The target is a bacterial acetyltransferase, or possibly one domain of it. The binding site is its N-terminal stretch, two short strands and the loops around them, and the binder is a nanobody.

Target sequence: MLYDFVNFYLDKPGAEIVIGDRTYINRRTEIMCKQSVVIGSDCAISWDVVITDTDYHQITGLDANGSVMNDDAKPVRIGNHVWIGCRAIILKGVTIGSGAIVAAGSVVTKDVPAGTLVAGVPAKVVKHDVHWT

Starting nanobody: DVQLVESGGGLVQAGGSLRLSCAASGFTFSDFPMYWGRQAPGKGREWVSGISDSGGIKAYASSVKGRFTISRDNAKNTLYLQMNNLKPEDTALYYCARRDEEDRDKYYWGQGTQVTVSS

The two are predicted to dock like this:
């Protein structure tokens, strides 16, 4: 049986990826890691997912609060028993709580509460207290 | 063509250490990310660790993080896995791998080196 593994992107020395036990990552899913990406145990990550802790190119200007934007990378944290549907995109700085479900094709720009289902572009909470097997 | 040969396995007591090596030939080693995997008897293959082509990015299964260290020496075409504080559940055939250039779902594997951790 072939094991599935994420593509490394060579951005910066010292970047680190941690993936928990029994987590399955399907074909062509990519992790862009400039600083840190942590994925918990027992996750199901479908094909063609993008997980990135960086915008790759620097975005400058002011954020929504009027503060100067000059962020480079923000760690991504994915909990345990998370299901990420195919072709979803997980953006920098996002924390996904354990047991959450990210619907296929979603673009996750903000944290996802544990045990919720999120969907859309940008992703929004659609259901609470979800379970999957 | 692509050849990967693992060595350094053996029998060790729990809490002990081993250093695995993987000698690579038949390709430009420094152009490729490299991986360690393992397979315990009666179980499927399990991903253990990965390292970028330059060595700048390292990835670990959480079960080995803090105990295992992946490294590479591109001048010697050699991949390493330093395994410390070994546990009986680390008992497995350990093998190194490289992804195929054209089919990202395929890997070239070594034949493996056996690590047995006794209690």
């Amino acid at each position: 049986m072939l094991y599935d593994f994420v593509n490394f992107y060579l951005d910066k020395p010292g970047a680190e990826i941690v993936i928990g036990d029994r987590t399955y990552i399907n074909r062509r899913t990519e992790i862009m890691c400039k600083q840190s990406v942590v994925i918990g145990s027992d996750c199901a990550i479908s094909w063609d997912v993008v997980i990135t802790d960086t915008d790759y190119h620097q975005i400058t200007g002011l954020d929504a609060n009027g503060s100067v934007m000059n962020d480079d990378a923000k760690p991504v944290r994915i909990g345990n028993h998370v299901w990420i549907g195919c072709r979803a995109i997980i953006l920098k700085g996002v924390t996904i709580g354990s047991g959450a479900i990210v619907a296929a094709g979603s673009v996750v720009t903000k944290d996802v509460p544990a045990g919720t289902l999120v969907a859309g572009v940008p992703a929004k909470v659609v259901k609470h207290d979800v379970h999957w097997t | 063509d692509v050849q990967l040969v693992e060595s350094g396995g053996g029998l060790v007591q729990a809490g002990g250490s081993l250093r695995l090596s993987c000698a690579a030939s038949g390709f430009t080693f420094s152009d490729f990310p490299m991986y360690w995997g393992r397979q315990a008897p009666g179980k499927g293959r399990e991903w253990v660790s990965g390292i970028s082509d330059s060595g700048g990015i390292k990835a670990y299964a959480s079960s080995v993080k803090g105990r295992f260290t992946i490294s590479r020496d591109n001048a010697k075409n050699t991949l390493y896995l330093q395994m410390n504080n070994l546990k009986p559940e680390d008992t497995a055939l350990y093998y190194c791998a490289r992804r195929d250039e054209e089919d990202r779902d395929k890997y070239y594997w070594g034949q493996g080196t056996q690590v047995t951790v006794s209690s």

Every structure and outcome here comes from computation rather than measurement. Numbering is sequential along each chain, not by an antibody scheme.

At the start, binder G56, K58, Y60 and S62 form backbone hydrogen bonds along target G14 to I19, much as neighbouring strands pair in a sheet. Each design is compared with the parent sequence, the best one so far.

## Design 1

Problem: Binder S52 and I57 rest against target F8, K58 pairs with the target backbone, and R99 hydrogen-bonds to target N7. Do S52K, I57W, K58Y and R99Y make the association less stable?

Solution: Yes, predicted association becomes far less stable, and no reliable binding pose emerges. The bulkier side chains may crowd the paired strands.

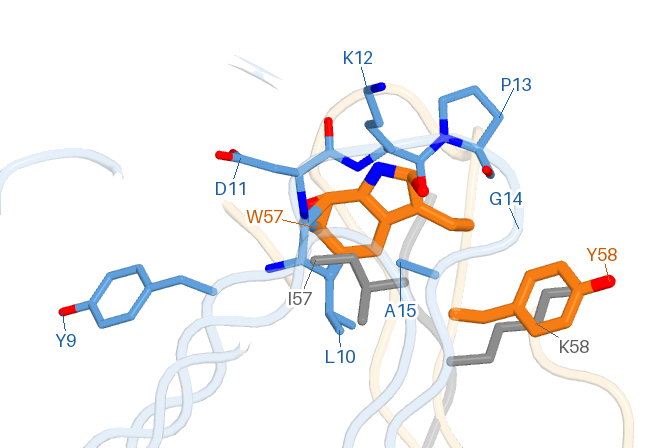
I57W and K58Y are shown near target Y9 to A15, with old side chains gray, new ones orange and target residues blue. The close-ups each come from a single predicted structure, whose polar contacts are dashed; some don't hold up in repeat predictions, and the text doesn't count them.

## Design 2

Problem: Binder K106 has no steady contact, while Y107 lies against target Y3 and hydrogen-bonds to the F5 backbone. Do K106R and Y107L improve complementarity?

Solution: No, predicted binding is essentially unchanged, so the parent sequence stays. Neither new residue holds a contact, suggesting that the tyrosine's interactions are dispensable.

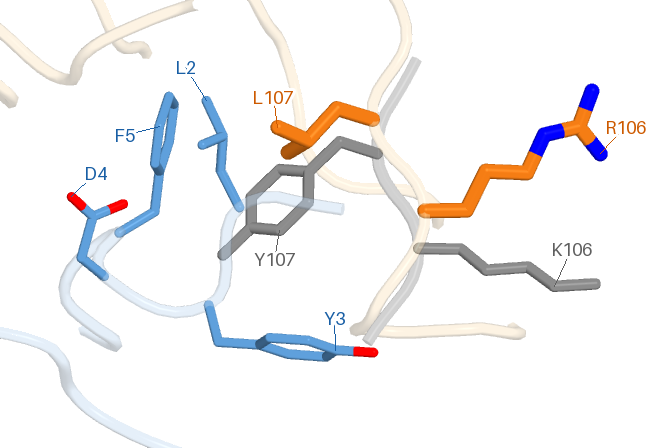
Y107L and K106R are shown with target L2 to F5.

## Design 3

Problem: Binder Y35, S52 and A59 touch target F8, and Y107 touches target Y3. True or false: Y35K, S52Y, A59W and Y107I would boost affinity.

Solution: False; predicted affinity falls sharply, with no dependable pose. Large rings and a new charge probably suit the hydrophobic surroundings of target F8 poorly.

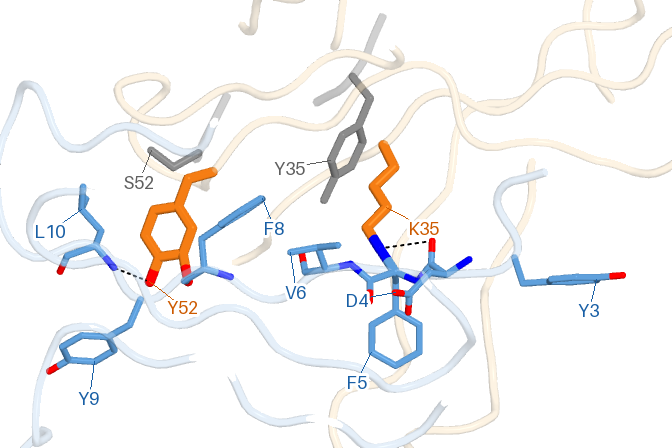
S52Y and Y35K appear with target Y3, F5, F8 and L10.

## Design 4

Problem: Binder P33 contacts target F8, I57 contacts target F8, A15 and I17, and R99 hydrogen-bonds to target N7. Do P33Q, I57G and R99K destabilize the association?

Solution: No, modelled association becomes far more stable, and this becomes the parent sequence. Q33 hydrogen-bonds to the target F8 backbone, while K99 keeps the N7 bond and adds a salt bridge to target D4. G57 only grazes the target, but its small size may let the loop settle, as binder S52 and S54 gain hydrogen bonds to target D11. No single change can take the credit.

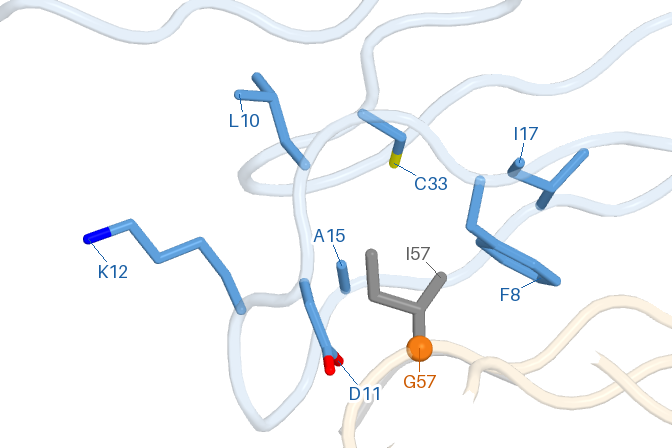
I57G is shown with target F8, D11, K12, A15 and I17.

## Design 5

Problem: Binder Q33 hydrogen-bonds to the backbone of target F8, a residue that G50, I51 and G57 only brush. Do Q33L, G50F, I51Y and G57I improve complementarity?

Solution: No, predicted binding is much worse, and the nanobody cannot be placed with confidence. Leucine cannot form glutamine's hydrogen bond, and the glycine positions may have little spare room.

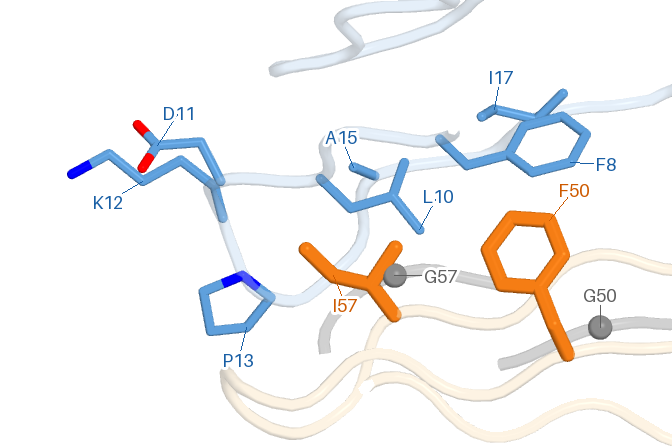
G57I and G50F appear with target F8, L10, A15 and I17.

## Design 6

Problem: Binder Q33 touches target N7 and F8; Y35 touches target F5 and hydrogen-bonds to V6 and N7. True or false: Q33Y and Y35I would raise affinity.

Solution: True, predicted affinity goes up, and both changes are kept. Y33 lies against target F8, while I35 has no lasting contact. Binder R45 now meets target L2, and binder W47 pairs with the target M1 backbone. These gains may outweigh the lost hydrogen bonds.

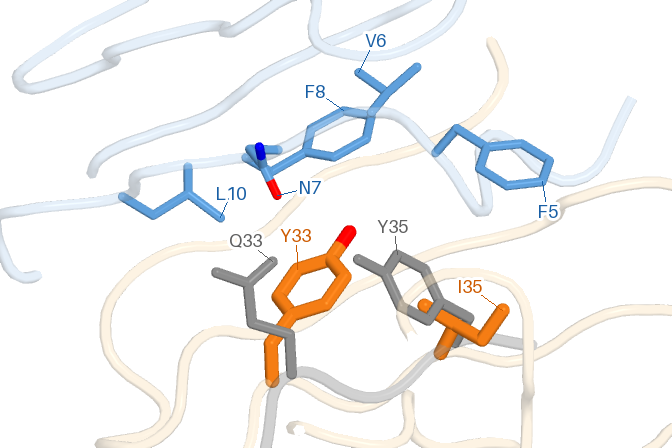
Q33Y and Y35I are shown with target F5 to F8 and L10.

## Design 7

Problem: Binder A59 sits against target I17, and R104 skims target D4 and F5. Do A59Y and R104Y make the association less stable?

Solution: Yes, computed stability drops greatly, leaving no trustworthy pose. Position 59 lies within the binder's pairing strand, where a ring may push the backbones apart.

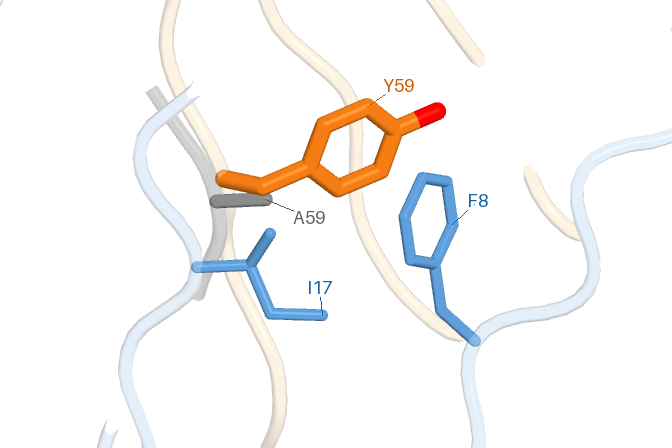
A59Y is shown with target F8 and I17.

## Design 8

Problem: Binder G56 makes a backbone bond with target G14, K58 does so with target A15 and I17, and A59 touches I17. Do G56V, K58Y and A59F improve the fit?

Solution: No, predicted binding worsens greatly, with no clear pose. Backbone pairing still depends on side chains: valine may resist a bend that glycine allows, and the rings may not fit.

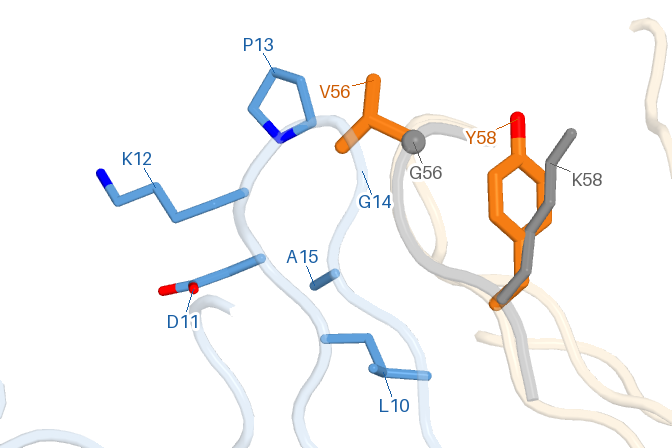
K58Y and G56V appear with target L10 to A15.

## Design 9

Problem: Binder I35 has no steady partner, S52 brushes target L10, D105 touches target F5, and Y107 touches target D4. True or false: I35Y, S52A, D105G and Y107L would boost affinity.

Solution: True, predicted affinity rises greatly, and all four changes carry forward. The restored Y35 hydrogen-bonds to the target Y3 backbone and meets F8, while binder Y33 moves to target L10, touching it and bonding to its backbone. A52 still brushes L10, and target D4 is contacted by L107 and grazed by G105. Removing aspartate may ease repulsion from D4, though that change is not isolated.

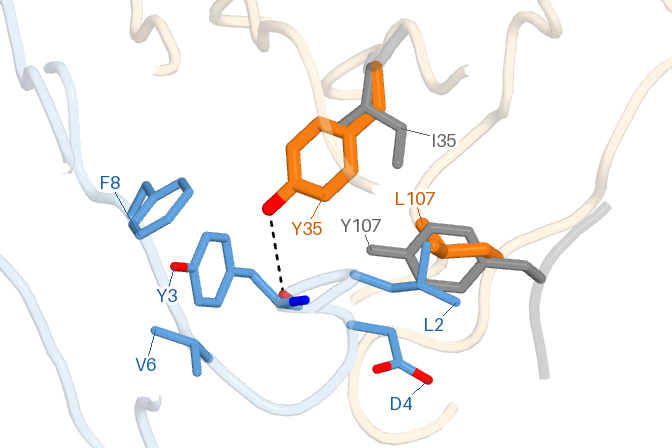
Y107L and I35Y are shown with target Y3, D4 and F8.

## Design 10

Problem: Binder A52 grazes target L10, G56 pairs with target G14, and K99 and L107 touch target D4. Do A52M, G56M, K99T and L107R destabilize the association?

Solution: Yes, predicted association is far less stable, and the pose is uncertain. The methionines may crowd their loop, and threonine is probably too short to replace lysine's hydrogen bonds to the target backbone.

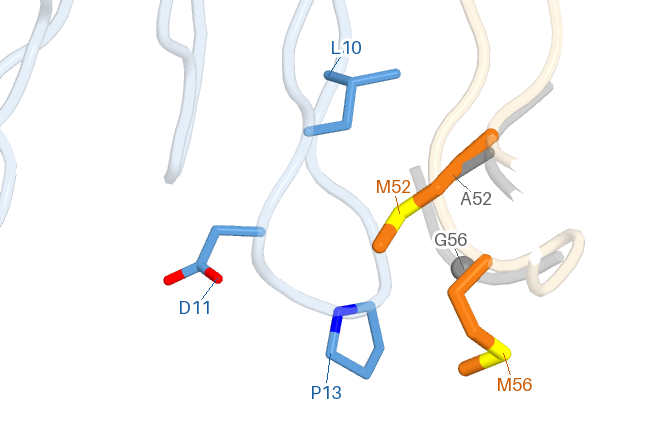
G56M and A52M appear with target L10, D11 and P13.

## Design 11

Problem: Binder G57 skims target L10, K12 and A15, K99 bonds to the target Y3 and V6 backbone, and G105 grazes target D4. Do G57A, K99P and G105D improve complementarity?

Solution: No, modelled binding is far worse. A57 gains a backbone hydrogen bond to target D11 and D105 a salt bridge to target R27, but P99 holds no contact and binder Y33 leaves target L10. The gains apparently cannot offset those losses.

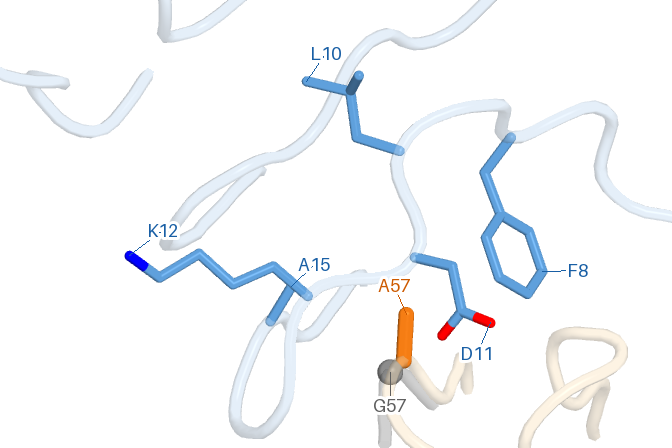
G57A is shown with target L10, D11, K12 and A15.

## Design 12

Problem: Binder Y33 holds target L10, K99 bonds to target Y3 and V6, and G105 brushes target D4. True or false: Y33Q, K99P and G105D would increase affinity.

Solution: False; expected affinity drops steeply. Q33 bonds to the target F8 backbone and D105 touches target F5, but P99 has no partner and binder W47 releases target M1 and L2. Losing lysine's hydrogen bonds plausibly loosens the target's N-terminus.

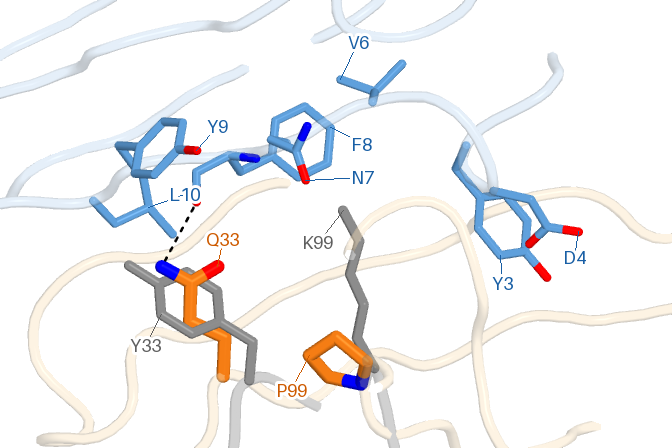
Y33Q and K99P appear with target Y3, D4, V6, F8 and L10.

## Design 13

Problem: Binder Y35 engages target Y3 and F8, E101 grazes target N7, and G105 and L107 lie by target D4. Do Y35R, E101K, G105V and L107H make the association less stable?

Solution: Yes, predicted stability is much lower. R35 bonds to the target V6 backbone, which binder K99 loses. H107 still meets target D4, V105 skims target F5, and K101 has no steady contact. Arginine may compete with K99 while sacrificing tyrosine's aromatic packing.

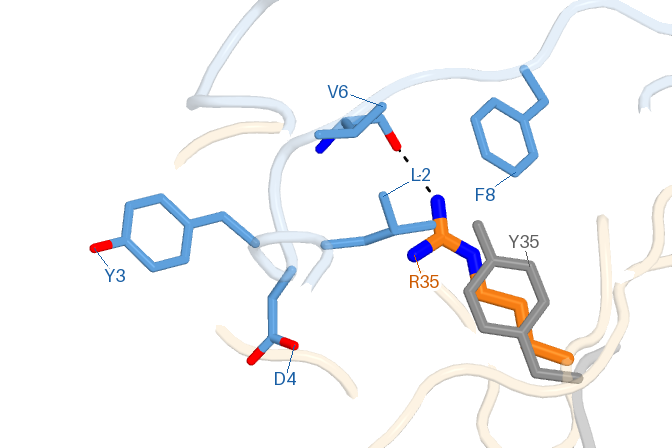
Y35R is shown with target Y3, V6 and F8.

## Design 14

Problem: Binder F32 has no lasting contact, and G105 lightly touches target D4. Do F32Y and G105D improve complementarity?

Solution: No, predicted binding worsens. Y32 also lacks a partner. D105 reaches target R27 and R28, and binder R104 forms a salt bridge with target E30, but binder W47 and W109 lose target L2. Aspartate may favor that polar patch at the expense of hydrophobic packing.

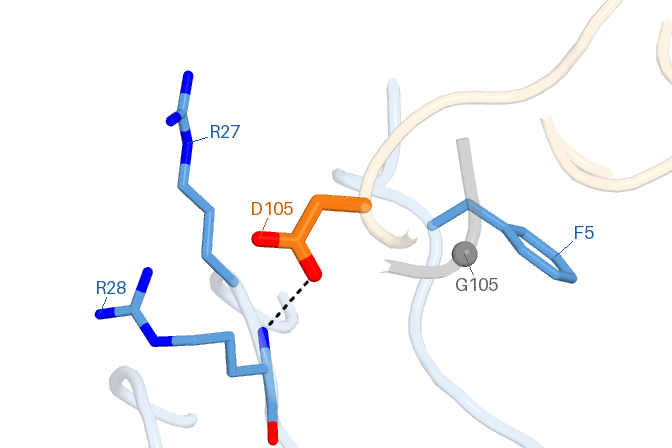
G105D appears with target F5, R27 and R28, with the old binder laid onto the new pose.

## Design 15

Problem: Binder G57 brushes target L10, K12 and A15, while K99 engages target Y3, D4 and V6. True or false: G57L and K99Y would boost affinity.

Solution: False; computed affinity is far lower, with no convincing pose. Leucine may obstruct close approach, and tyrosine lacks the positive charge that suits target D4.

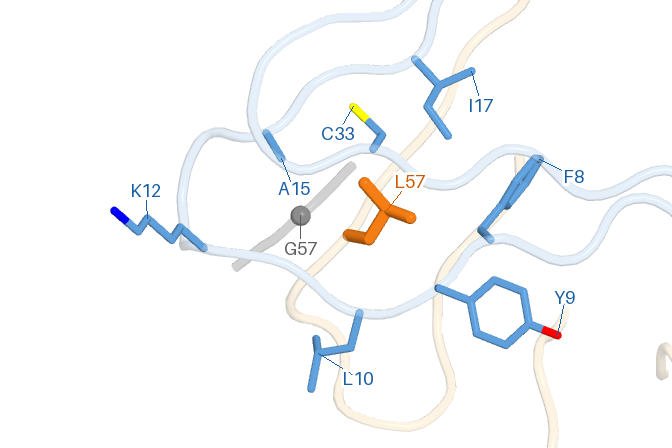
G57L is shown with target F8, L10, K12 and A15.

## Design 16

Problem: Binder G57 skims target L10, K12 and A15, and G105 skims target D4. Do G57I and G105L destabilize the association?

Solution: Yes, predicted association becomes far less stable. L105 only grazes target Y3 and D4. I57 nestles among target F8, L10, A15, I17 and C33, but the pose shifts, parting binder Y33 from target L10 and binder R45 from target L2. Filling a hydrophobic patch apparently can cost more elsewhere than it gains.

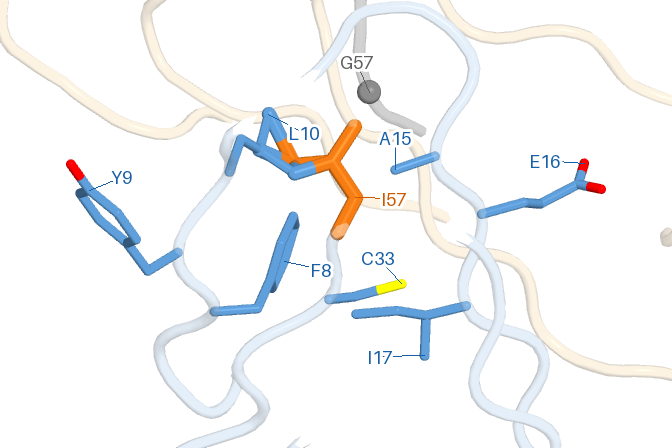
G57I appears with target F8, L10, A15, I17 and C33.

## Design 17

Problem: Binder A52 and G57 graze target L10, and K99 bonds to the target Y3 and V6 backbone. Do A52I, G57E and K99I improve the fit?

Solution: No, modelled binding is much worse, and no reliable pose appears. Isoleucine cannot supply lysine's side-chain hydrogen bonds, and the other changes may crowd target L10.

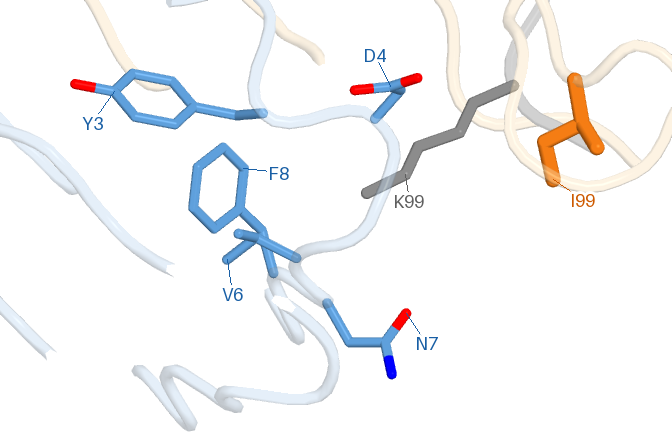
K99I is shown with target Y3, D4 and V6, with the variant laid onto the earlier design's pose.

## Design 18

Problem: Binder Y35 engages target Y3 and F8, A52 brushes target L10, and K58 and A59 run alongside target I17. True or false: Y35I, A52I, K58V and A59W would raise affinity.

Solution: False; predicted affinity falls sharply, with no dependable pose. Design 6 tolerates I35, so crowding around the paired strands, perhaps by tryptophan, is the likelier cause.

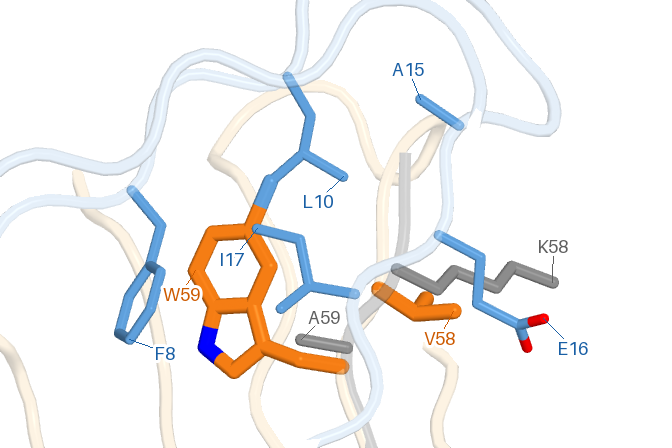
K58V and A59W appear with target F8, L10 and A15 to I17.

## What the target wants

The best design is Design 9, predicted to bind far better than the start. Its net changes are P33Y, S52A, I57G, R99K, D105G and Y107L.

Final sequence: DVQLVESGGGLVQAGGSLRLSCAASGFTFSDFYMYWGRQAPGKGREWVSGIADSGGGKAYASSVKGRFTISRDNAKNTLYLQMNNLKPEDTALYYCARKDEEDRGKLYWGQGTQVTVSS

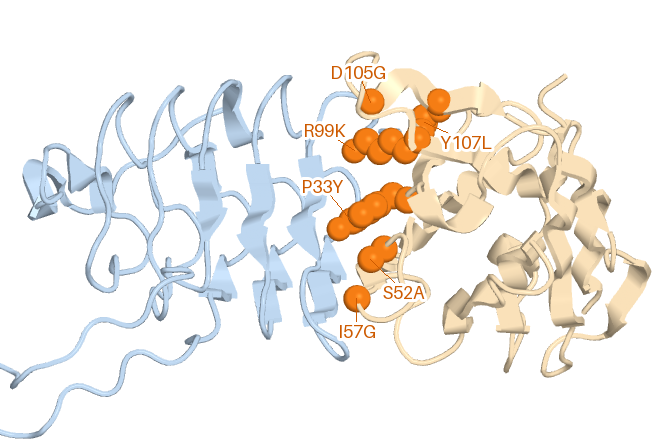
The final complex has the target in pale blue, the binder in pale orange and side chains that differ from the start as orange spheres.

The predictions favor backbone pairing of binder G56, K58, Y60 and S62 along target G14 to I19, supported by a salt bridge from binder K65 to target E16. Nearby binder side chains do best when small: alanine at 52 and 59, glycine at 56 and 57.

They also favor tyrosines at binder 33 and 35, which combine packing on target L10 and F8 with hydrogen bonds to the target backbone. Lysine at 99 reaches the target Y3 and V6 backbone beside acidic D4, while binder R45, W47 and W109 gather around target L2. Glycine suits binder 105, and leucine suffices at 107.

The predictions argue against rings at binder 59, bulk at 52, 56 or 57, an uncharged residue at 99, and aspartate at 105. Because every design combines changes, these preferences are inferences, but they suggest that a new contact is worth little if it disturbs the paired strands or the hold on the target's N-terminus.